Side-chain changes in a minibinder against a HIT domain-containing protein

The target is a HIT domain-containing protein.

Target sequence: MDNLWAPWRAKYIEKAVKNEDSGCIFCTFPAESEDRKNLILFRGKYNFVILNAFPYNAGHLMVVPFRHTSAPEELPEEERNEHYRLVCRAVAILKNEYKPEGFNIGMNLGRVGGAGIDKHIHTHIVPRWNGDTNFMPVIGQTKVQNESPADTYRRLKPGF

Starting binder sequence: SLSLDEKYDLVNDTLLYAFQAAQEFVQKELSGLSDERKQAIMNEVEGELMVMRPELLKAVEKAHQ

Predicted starting complex, target first:
Amino acid sequence: MDNLWAPWRAKYIEKAVKNEDSGCIFCTFPAESEDRKNLILFRGKYNFVILNAFPYNAGHLMVVPFRHTSAPEELPEEERNEHYRLVCRAVAILKNEYKPEGFNIGMNLGRVGGAGIDKHIHTHIVPRWNGDTNFMPVIGQTKVQNESPADTYRRLKPGF
Amino acid sequence: SLSLDEKYDLVNDTLLYAFQAAQEFVQKELSGLSDERKQAIMNEVEGELMVMRPELLKAVEKAHQ
């Protein structure tokens, strides 16, 4: 055990324990009137747009519902409609400002719970350029599939 | 001379700069590590920066008064 040789690790552990008692940042930041401080770019009726403070790619931002939920299917239809409109608006703005070669857009659902962020859904919008780093993807990684397409189709089709 | 908002910008920009420097270091100097190990290191870096950020923002607010 080398806690004395890694002071940043000790500080991180202390903060993680305190974070258990603090609220979700996606709930607390929009409740404050400090949008520039908190990197909030826009407030809609049901969602807000916020920059990632530590992006791997320039212009990485998120569209976040004000509603604290871990399940996107639980959002009321009006909130889901606004959510996607803001995603499209953000893409248009990022195209104009950064002229990226592409985008990755998506949510990470059911990932390991942290300080409550994983319990508050948010849609990542990540501008991409040819040759940018792929070692830390925002949107999930591909796994080898063990199920045939025919079996997958039969399993899933009845639910639609 | 700097406004409070400009001081916030400085904090956020400086911490992002530190994050990007760590990312470049991991990519170039630790290129032999698996992607999973590189991600774990960057998660630790991000965690430390997330701890520092609110403290620096508060310090800037106090100094601005």

All structures and binding effects here are computed rather than measured, and they may be mistaken.

Following D9L, how is the binder expected to compare with the starting design in binding the target?

Prediction: It binds worse. The binder's Asp9, on the first helix, forms a salt bridge with the target's Arg36. Leucine is similar in size but has no charge to offer arginine, and the variant cannot be placed reliably on the target. The charge pair probably helps to position this helix.

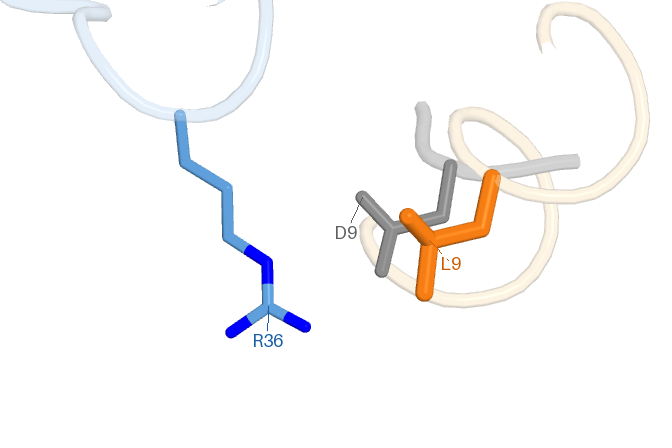
D9L beside target Arg36, with the old side chain in gray, the new one in orange and the target in blue. Only one of the repeated predictions is pictured each time, with dashes for its possible hydrogen bonds; the description keeps to bonds found in a majority of the models.

Assume D5Y is introduced into the starting design instead. Is binding predicted to drop?

Prediction: Yes, it drops. One turn before Asp9, the binder's Asp5 lies against the same target arginine, Arg36, and pairs with its charge. With a bulky, neutral tyrosine there, the binding arrangement becomes uncertain. Either the lost charge or the added size could be responsible.

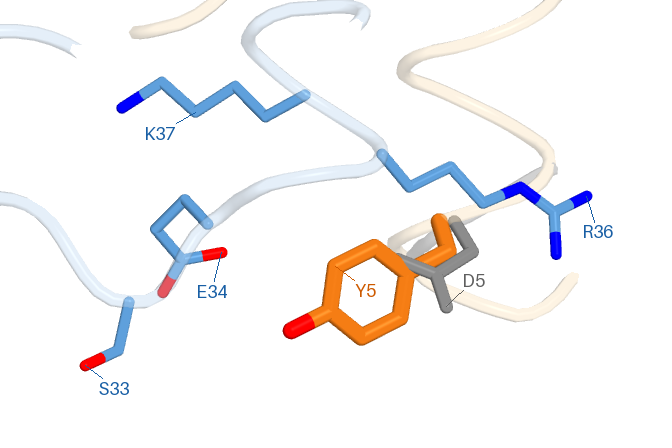
D5Y, overlaid on the earlier design's pose, with target Ser33, Glu34, Arg36 and Lys37.

Does L15Y make the starting design a better binder?

Prediction: No, a worse one. Leu15, on the binder's first helix, rests against the ring of target Phe54. The tyrosine variant has no dependable placement, which suggests that a larger side chain with a polar tip fits this nonpolar contact poorly.

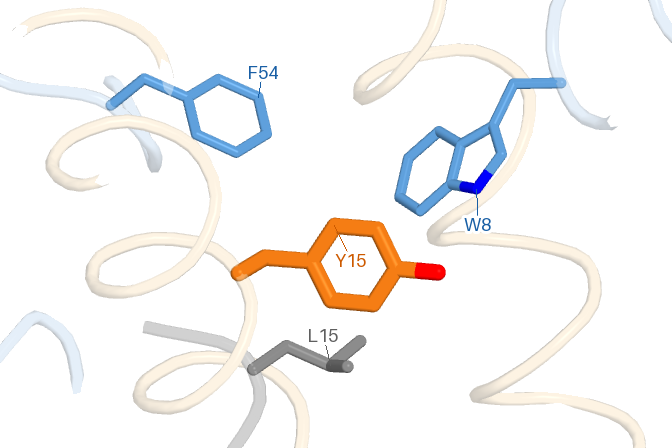
L15Y with target Trp8 and Phe54.

Following L57F, how does modelled binding compare with that of the starting design?

Prediction: It is far better. On the binder's second helix, both leucine and phenylalanine lie against target Lys37, but the ring may give the lysine's long hydrocarbon stem a broader surface. The binder also shifts: its Asp9 reaches target Ala150, while its Asp13 meets target Ser148 and hydrogen-bonds to the Ala150 backbone. Some of the gain may thus arise on the other helix. L57F is carried forward.

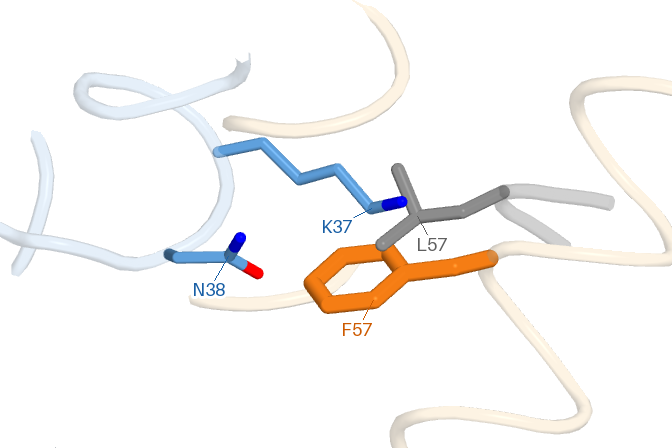
L57F with target Lys37 and Asn38.

Suppose R53D is added to the L57F design. Is binding expected to fall?

Prediction: Yes, it falls sharply. Arg53, on the binder's second helix, touches target Phe29 and donates a hydrogen bond to the backbone of target Lys37. Aspartate is much shorter, oppositely charged and unable to donate that bond. No convincing complex emerges.

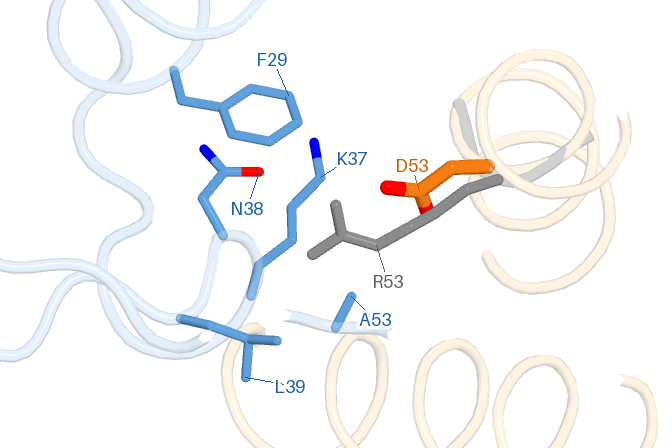
R53D, overlaid on the earlier design's pose, with target Phe29, Lys37 and Asn38.

Does R53A improve on the best design so far?

Prediction: No, it binds far worse. Alanine removes the reach and hydrogen bonding of the binder's Arg53, and the placement is again uncertain. Since alanine adds no negative charge, losing arginine appears to be damaging in itself.

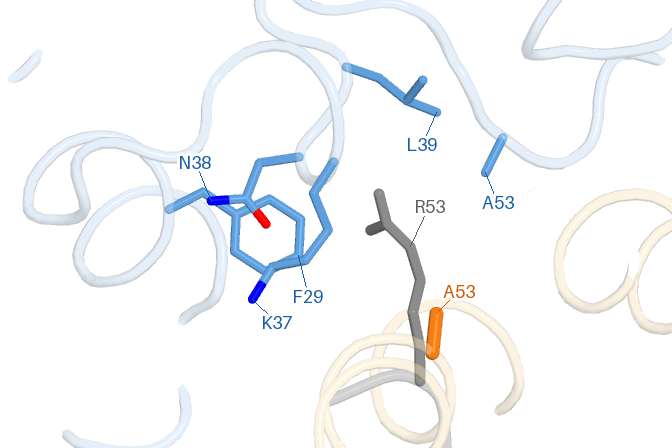
R53A with target Phe29, Lys37 and Leu39.

With R53F, how does the binder compare with the best design so far?

Prediction: It binds far worse. A ring could in principle pack against target Phe29, but it cannot hydrogen-bond to the target backbone, and this variant also finds no well-defined position. Bulk alone seems a poor replacement for arginine.

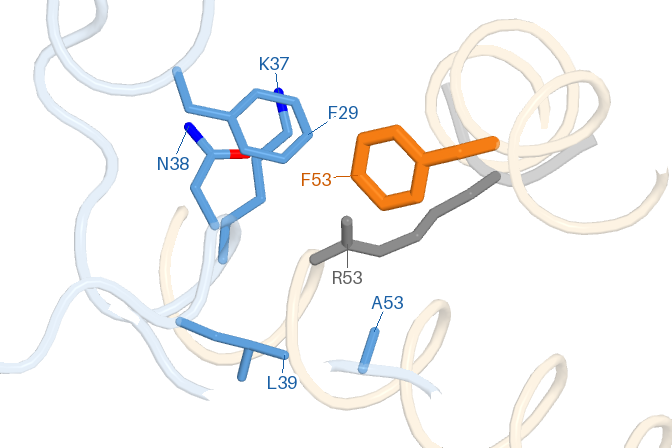
R53F, overlaid on the earlier design's pose, with target Phe29, Lys37 and Ala53.

Assume P54L is introduced. Is binding predicted to drop?

Prediction: No, it rises. The binder's Pro54, in the second helix, makes no consistent contact with the target, whereas leucine reaches target Phe29. Leucine also suits a helix better than proline, so both packing and helix stability may contribute. The gain comes even though binder Asn12 and Gln27 lose touch with target Leu39 and Ile139, respectively. The best design so far is now L57F+P54L.

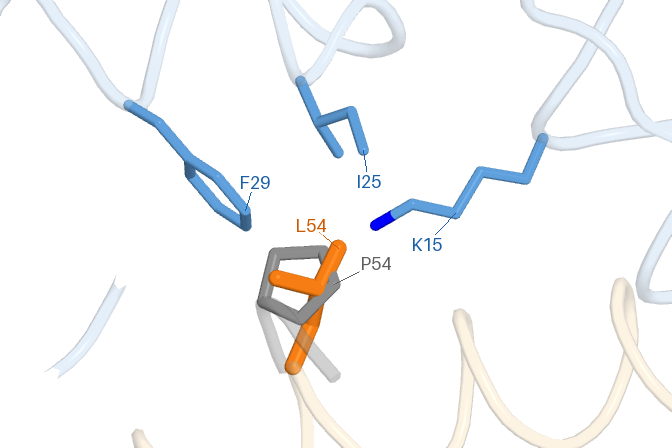
P54L with target Lys15, Ile25 and Phe29.

Does F19M make this design a better binder?

Prediction: No, a much worse one. Phe19, on the binder's first helix, sits against target Phe54 and Tyr56. Methionine touches both too, but a flexible chain may brace these rings less firmly than another ring does. Elsewhere, hydrogen bonds from binder Asn12 and Asp13 to the target backbone at Lys37 and Ala150 disappear. Binder Asp5 no longer sits near the like charge of target Glu34, but that relief evidently does not compensate.

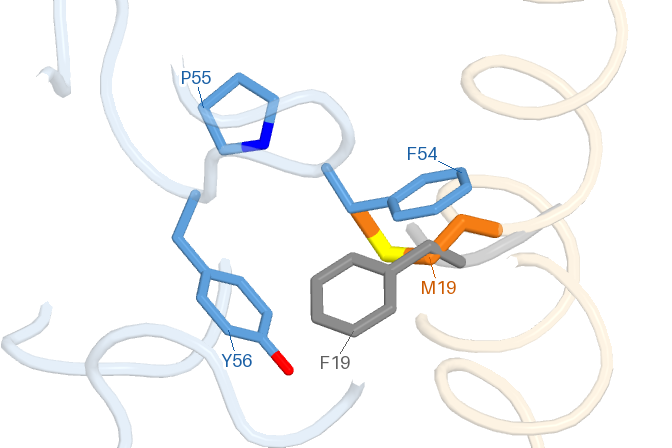
F19M with target Phe54, Pro55 and Tyr56.

Following F57E, how does computed binding compare with that of the best design so far?

Prediction: It is far worse. Glutamate stays against target Lys37 and adds a salt bridge to it. Binder Asp5 also gains a salt bridge with target Arg36, and binder Arg53 a hydrogen bond to target Asn38, while binder Leu54 loses target Phe29. Exposed polar contacts compete with water and may be worth less than the packing given up. Phenylalanine, which outperforms both leucine and glutamate here, stays.

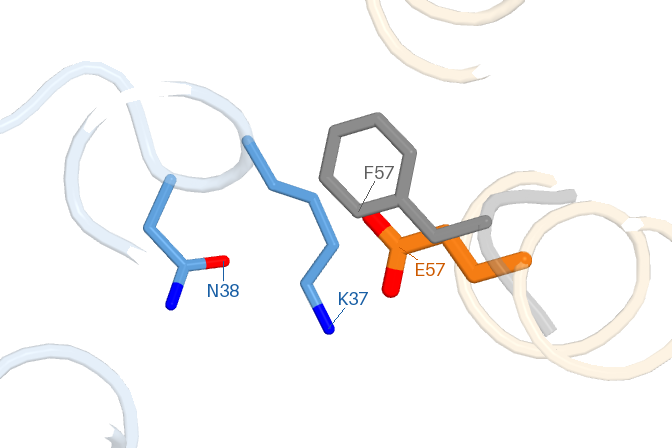
F57E with target Lys37 and Asn38.

Suppose D13Q is made. Is binding expected to weaken?

Prediction: Yes, it weakens. Asp13, on the binder's first helix, lies against target Ser148 and Pro149 and accepts a backbone hydrogen bond from target Ala150. Glutamine keeps the packing but loses the bond, and binder Leu54 parts from target Phe29. Ala150 is near the start of a target helix, where free backbone NH groups plausibly favor a short, negative side chain.

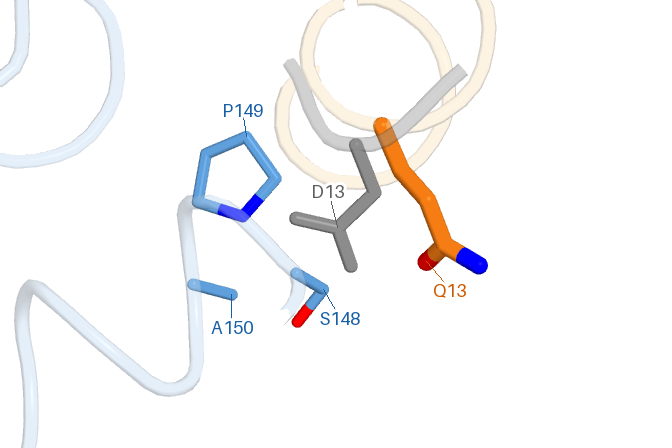
D13Q with target Ser148, Pro149 and Ala150.

Does E48R give a better binder?

Prediction: No, a worse one. At this second-helix position, glutamate and arginine both merely graze target Tyr12. The binder shifts and its Asn12 regains target Leu39, so the contacts do not explain the decline. One possibility is that a positive charge is unwelcome near target Arg9 and Lys11.

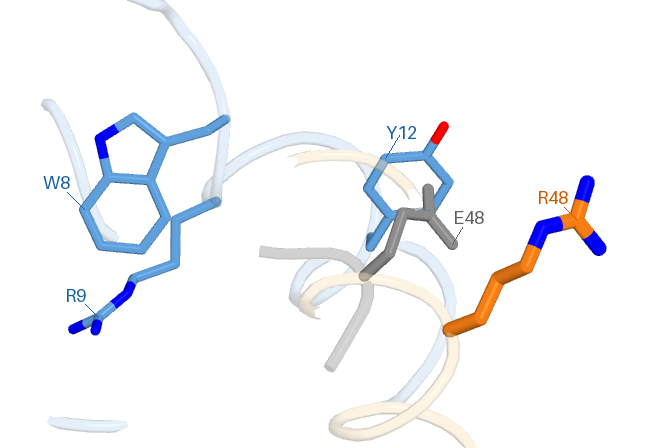
E48R with target Trp8, Arg9 and Tyr12.

After Q23A, how does the binder compare with the best design so far?

Prediction: It binds worse. Gln23, on the binder's first helix, leans on target Tyr56, while alanine only brushes that ring and target Met136. The contact between binder Leu54 and target Phe29 also goes. Covering the tyrosine probably takes a longer side chain.

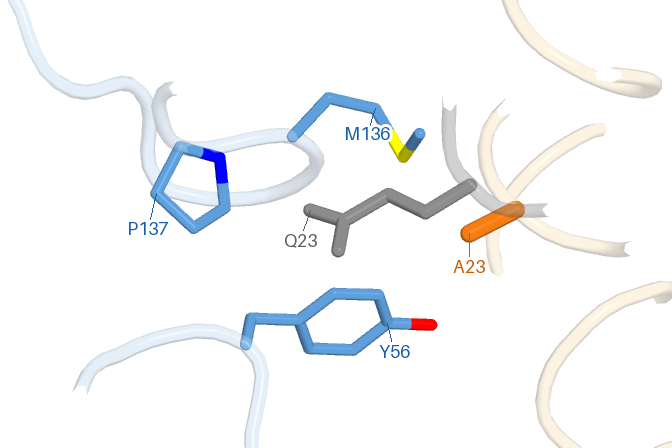
Q23A with target Tyr56, Met136 and Pro137.

Assume L16F is introduced. Is binding predicted to drop?

Prediction: No, it improves. Leu16, on the binder's first helix, contacts target Phe54, Pro55 and Pro149. Phenylalanine gives up Phe54, keeps the prolines and extends to target Glu147 and Ser148. Aromatic rings often sit well against proline, which may explain the benefit. In addition, binder Asn12 regains target Leu39, and binder Glu48 meets target Lys11 in a salt bridge. The best design so far becomes L57F+P54L+L16F.

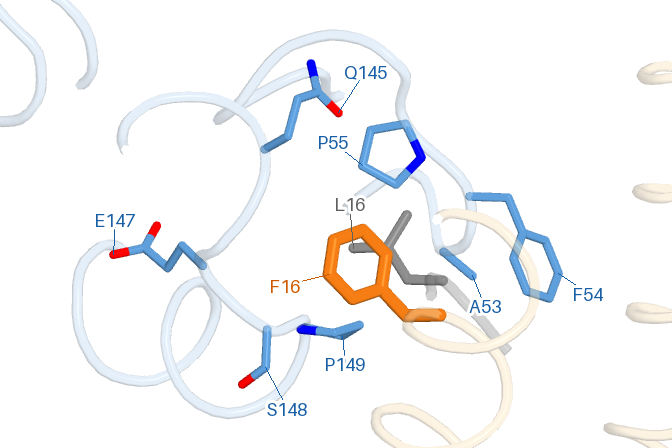
L16F with target Phe54, Pro55, Glu147, Ser148 and Pro149.

Does L49I make this design a better binder?

Prediction: No, it binds worse. Both side chains reach target Phe54 from the second helix, and the variant even adds contacts from binder Tyr17 to target Ser148 and from binder Arg53 to target Phe54. The contacts leave the result unexplained. Isoleucine branches closer to the backbone, which may suit the helix or the neighboring ring less well.

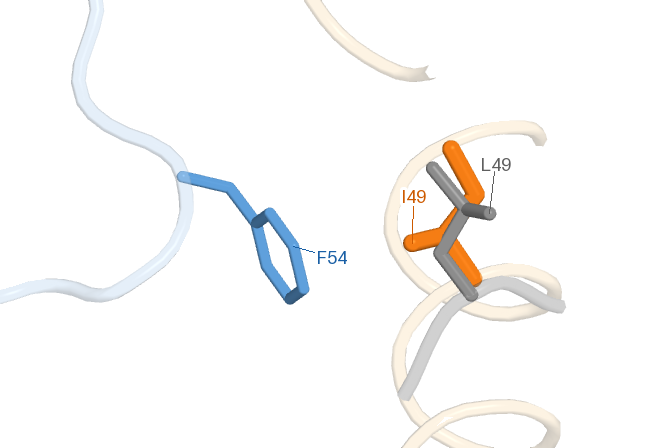
L49I with target Phe54.

Following E61W, how does modelled binding compare with that of the best design so far?

Prediction: It is comparable. Glu61, near the end of the binder's second helix, forms a salt bridge with target Lys37, while tryptophan finds no lasting contact. That bridge seems to contribute little. With nothing gained, Glu61 is retained.

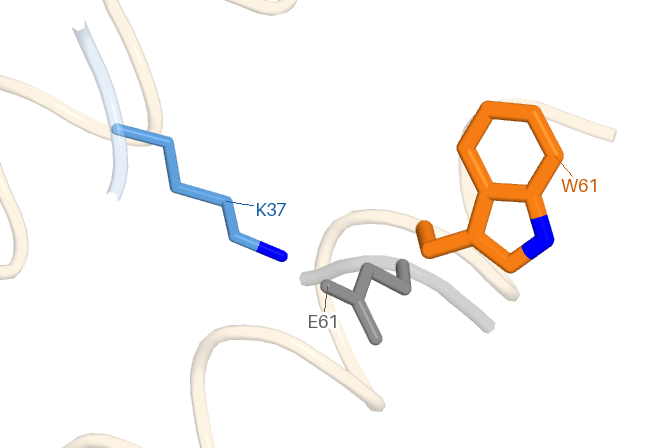
E61W with target Lys37.

Suppose R53I is introduced. Is binding expected to fall?

Prediction: Yes, it falls. Isoleucine touches target Phe54 but forfeits arginine's hydrogen bond to the backbone of target Lys37, and binder Asn12 loses target Pro149. The penalty is smaller than for the earlier replacements, though the surrounding design also differs. None of the replacement side chains can donate the hydrogen bond, a likely shared weakness.

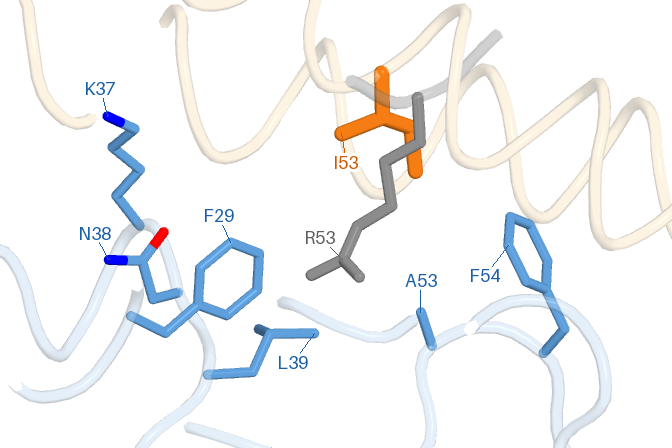
R53I with target Phe29, Lys37 and Phe54.

Does E48Q make the design bind better?

Prediction: No, it is about the same. Glutamine loses the packing and salt bridge between binder Glu48 and target Lys11, and binder Met50 loses target Trp8. Taken with E48R, this suggests that the position tolerates a neutral side chain more readily than a long, positive one. The change is not kept.

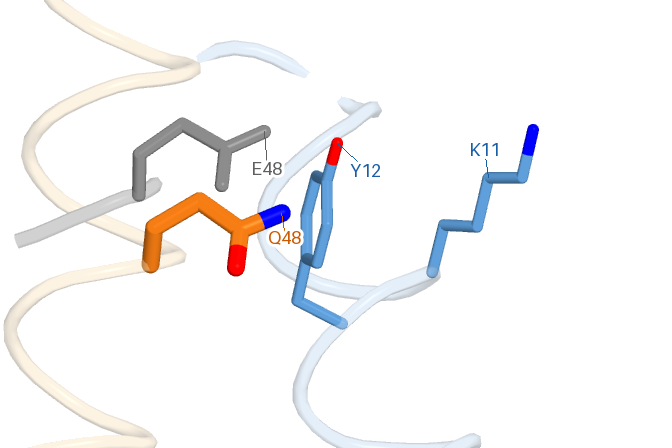
E48Q with target Lys11 and Tyr12.

With E44D, how does the binder compare with the best design so far?

Prediction: It binds comparably. Glu44, on the binder's second helix, touches target Pro7. The shorter aspartate keeps the charge but makes no persistent contact, so that packing appears dispensable. Glu44 stays.

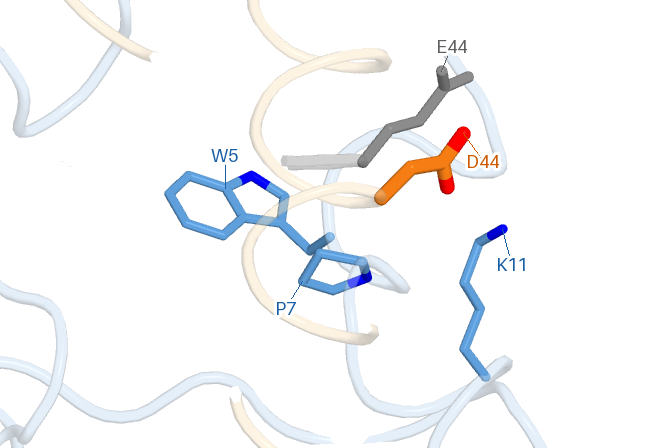
E44D with target Trp5, Pro7 and Lys11.

The best design overall is L16F+P54L+L57F. It is predicted to bind far better than the starting design, and its interface is modelled with confidence.

Final binder sequence: SLSLDEKYDLVNDTLFYAFQAAQEFVQKELSGLSDERKQAIMNEVEGELMVMRLELFKAVEKAHQ

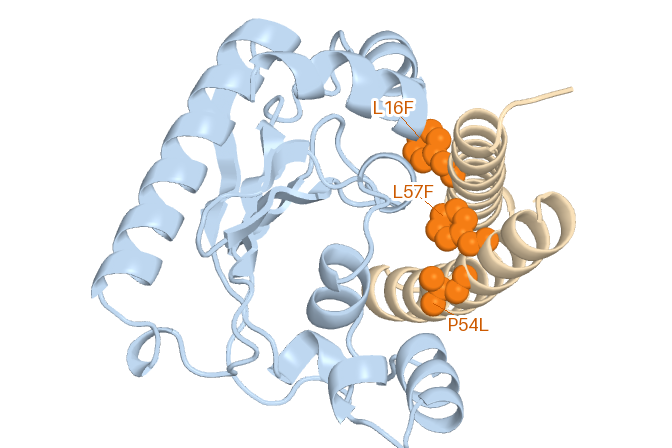
The final complex, with the target in pale blue, the binder in pale orange and the side chains that differ from the start as orange spheres.

The predictions favor a binder with well-fitted nonpolar side chains on both helices. They prefer phenylalanine at 16 against target Pro55 and Pro149, at 19 against target Phe54 and Tyr56, and at 57 along target Lys37. Leucine is preferred at binder positions 15 and 49, beside target Phe54, and at binder position 54, beside target Phe29.

The favored polar residues are binder Arg53 and Asp13, which hydrogen-bond to the target backbone, binder Asp5 and Asp9 near target Arg36, and binder Gln23 against target Tyr56. Binder positions 44, 48 and 61 look less important, as each can give up its contact at little predicted cost.

The predictions argue against replacing the binder's Arg53, stripping the charge from its first-helix aspartates, shortening its Gln23 or placing arginine at 48. They also disfavor tyrosine at 15, methionine at 19, isoleucine at 49 and glutamate at 57. On this target, keeping a contact or adding a salt bridge does not ensure that predicted binding holds up.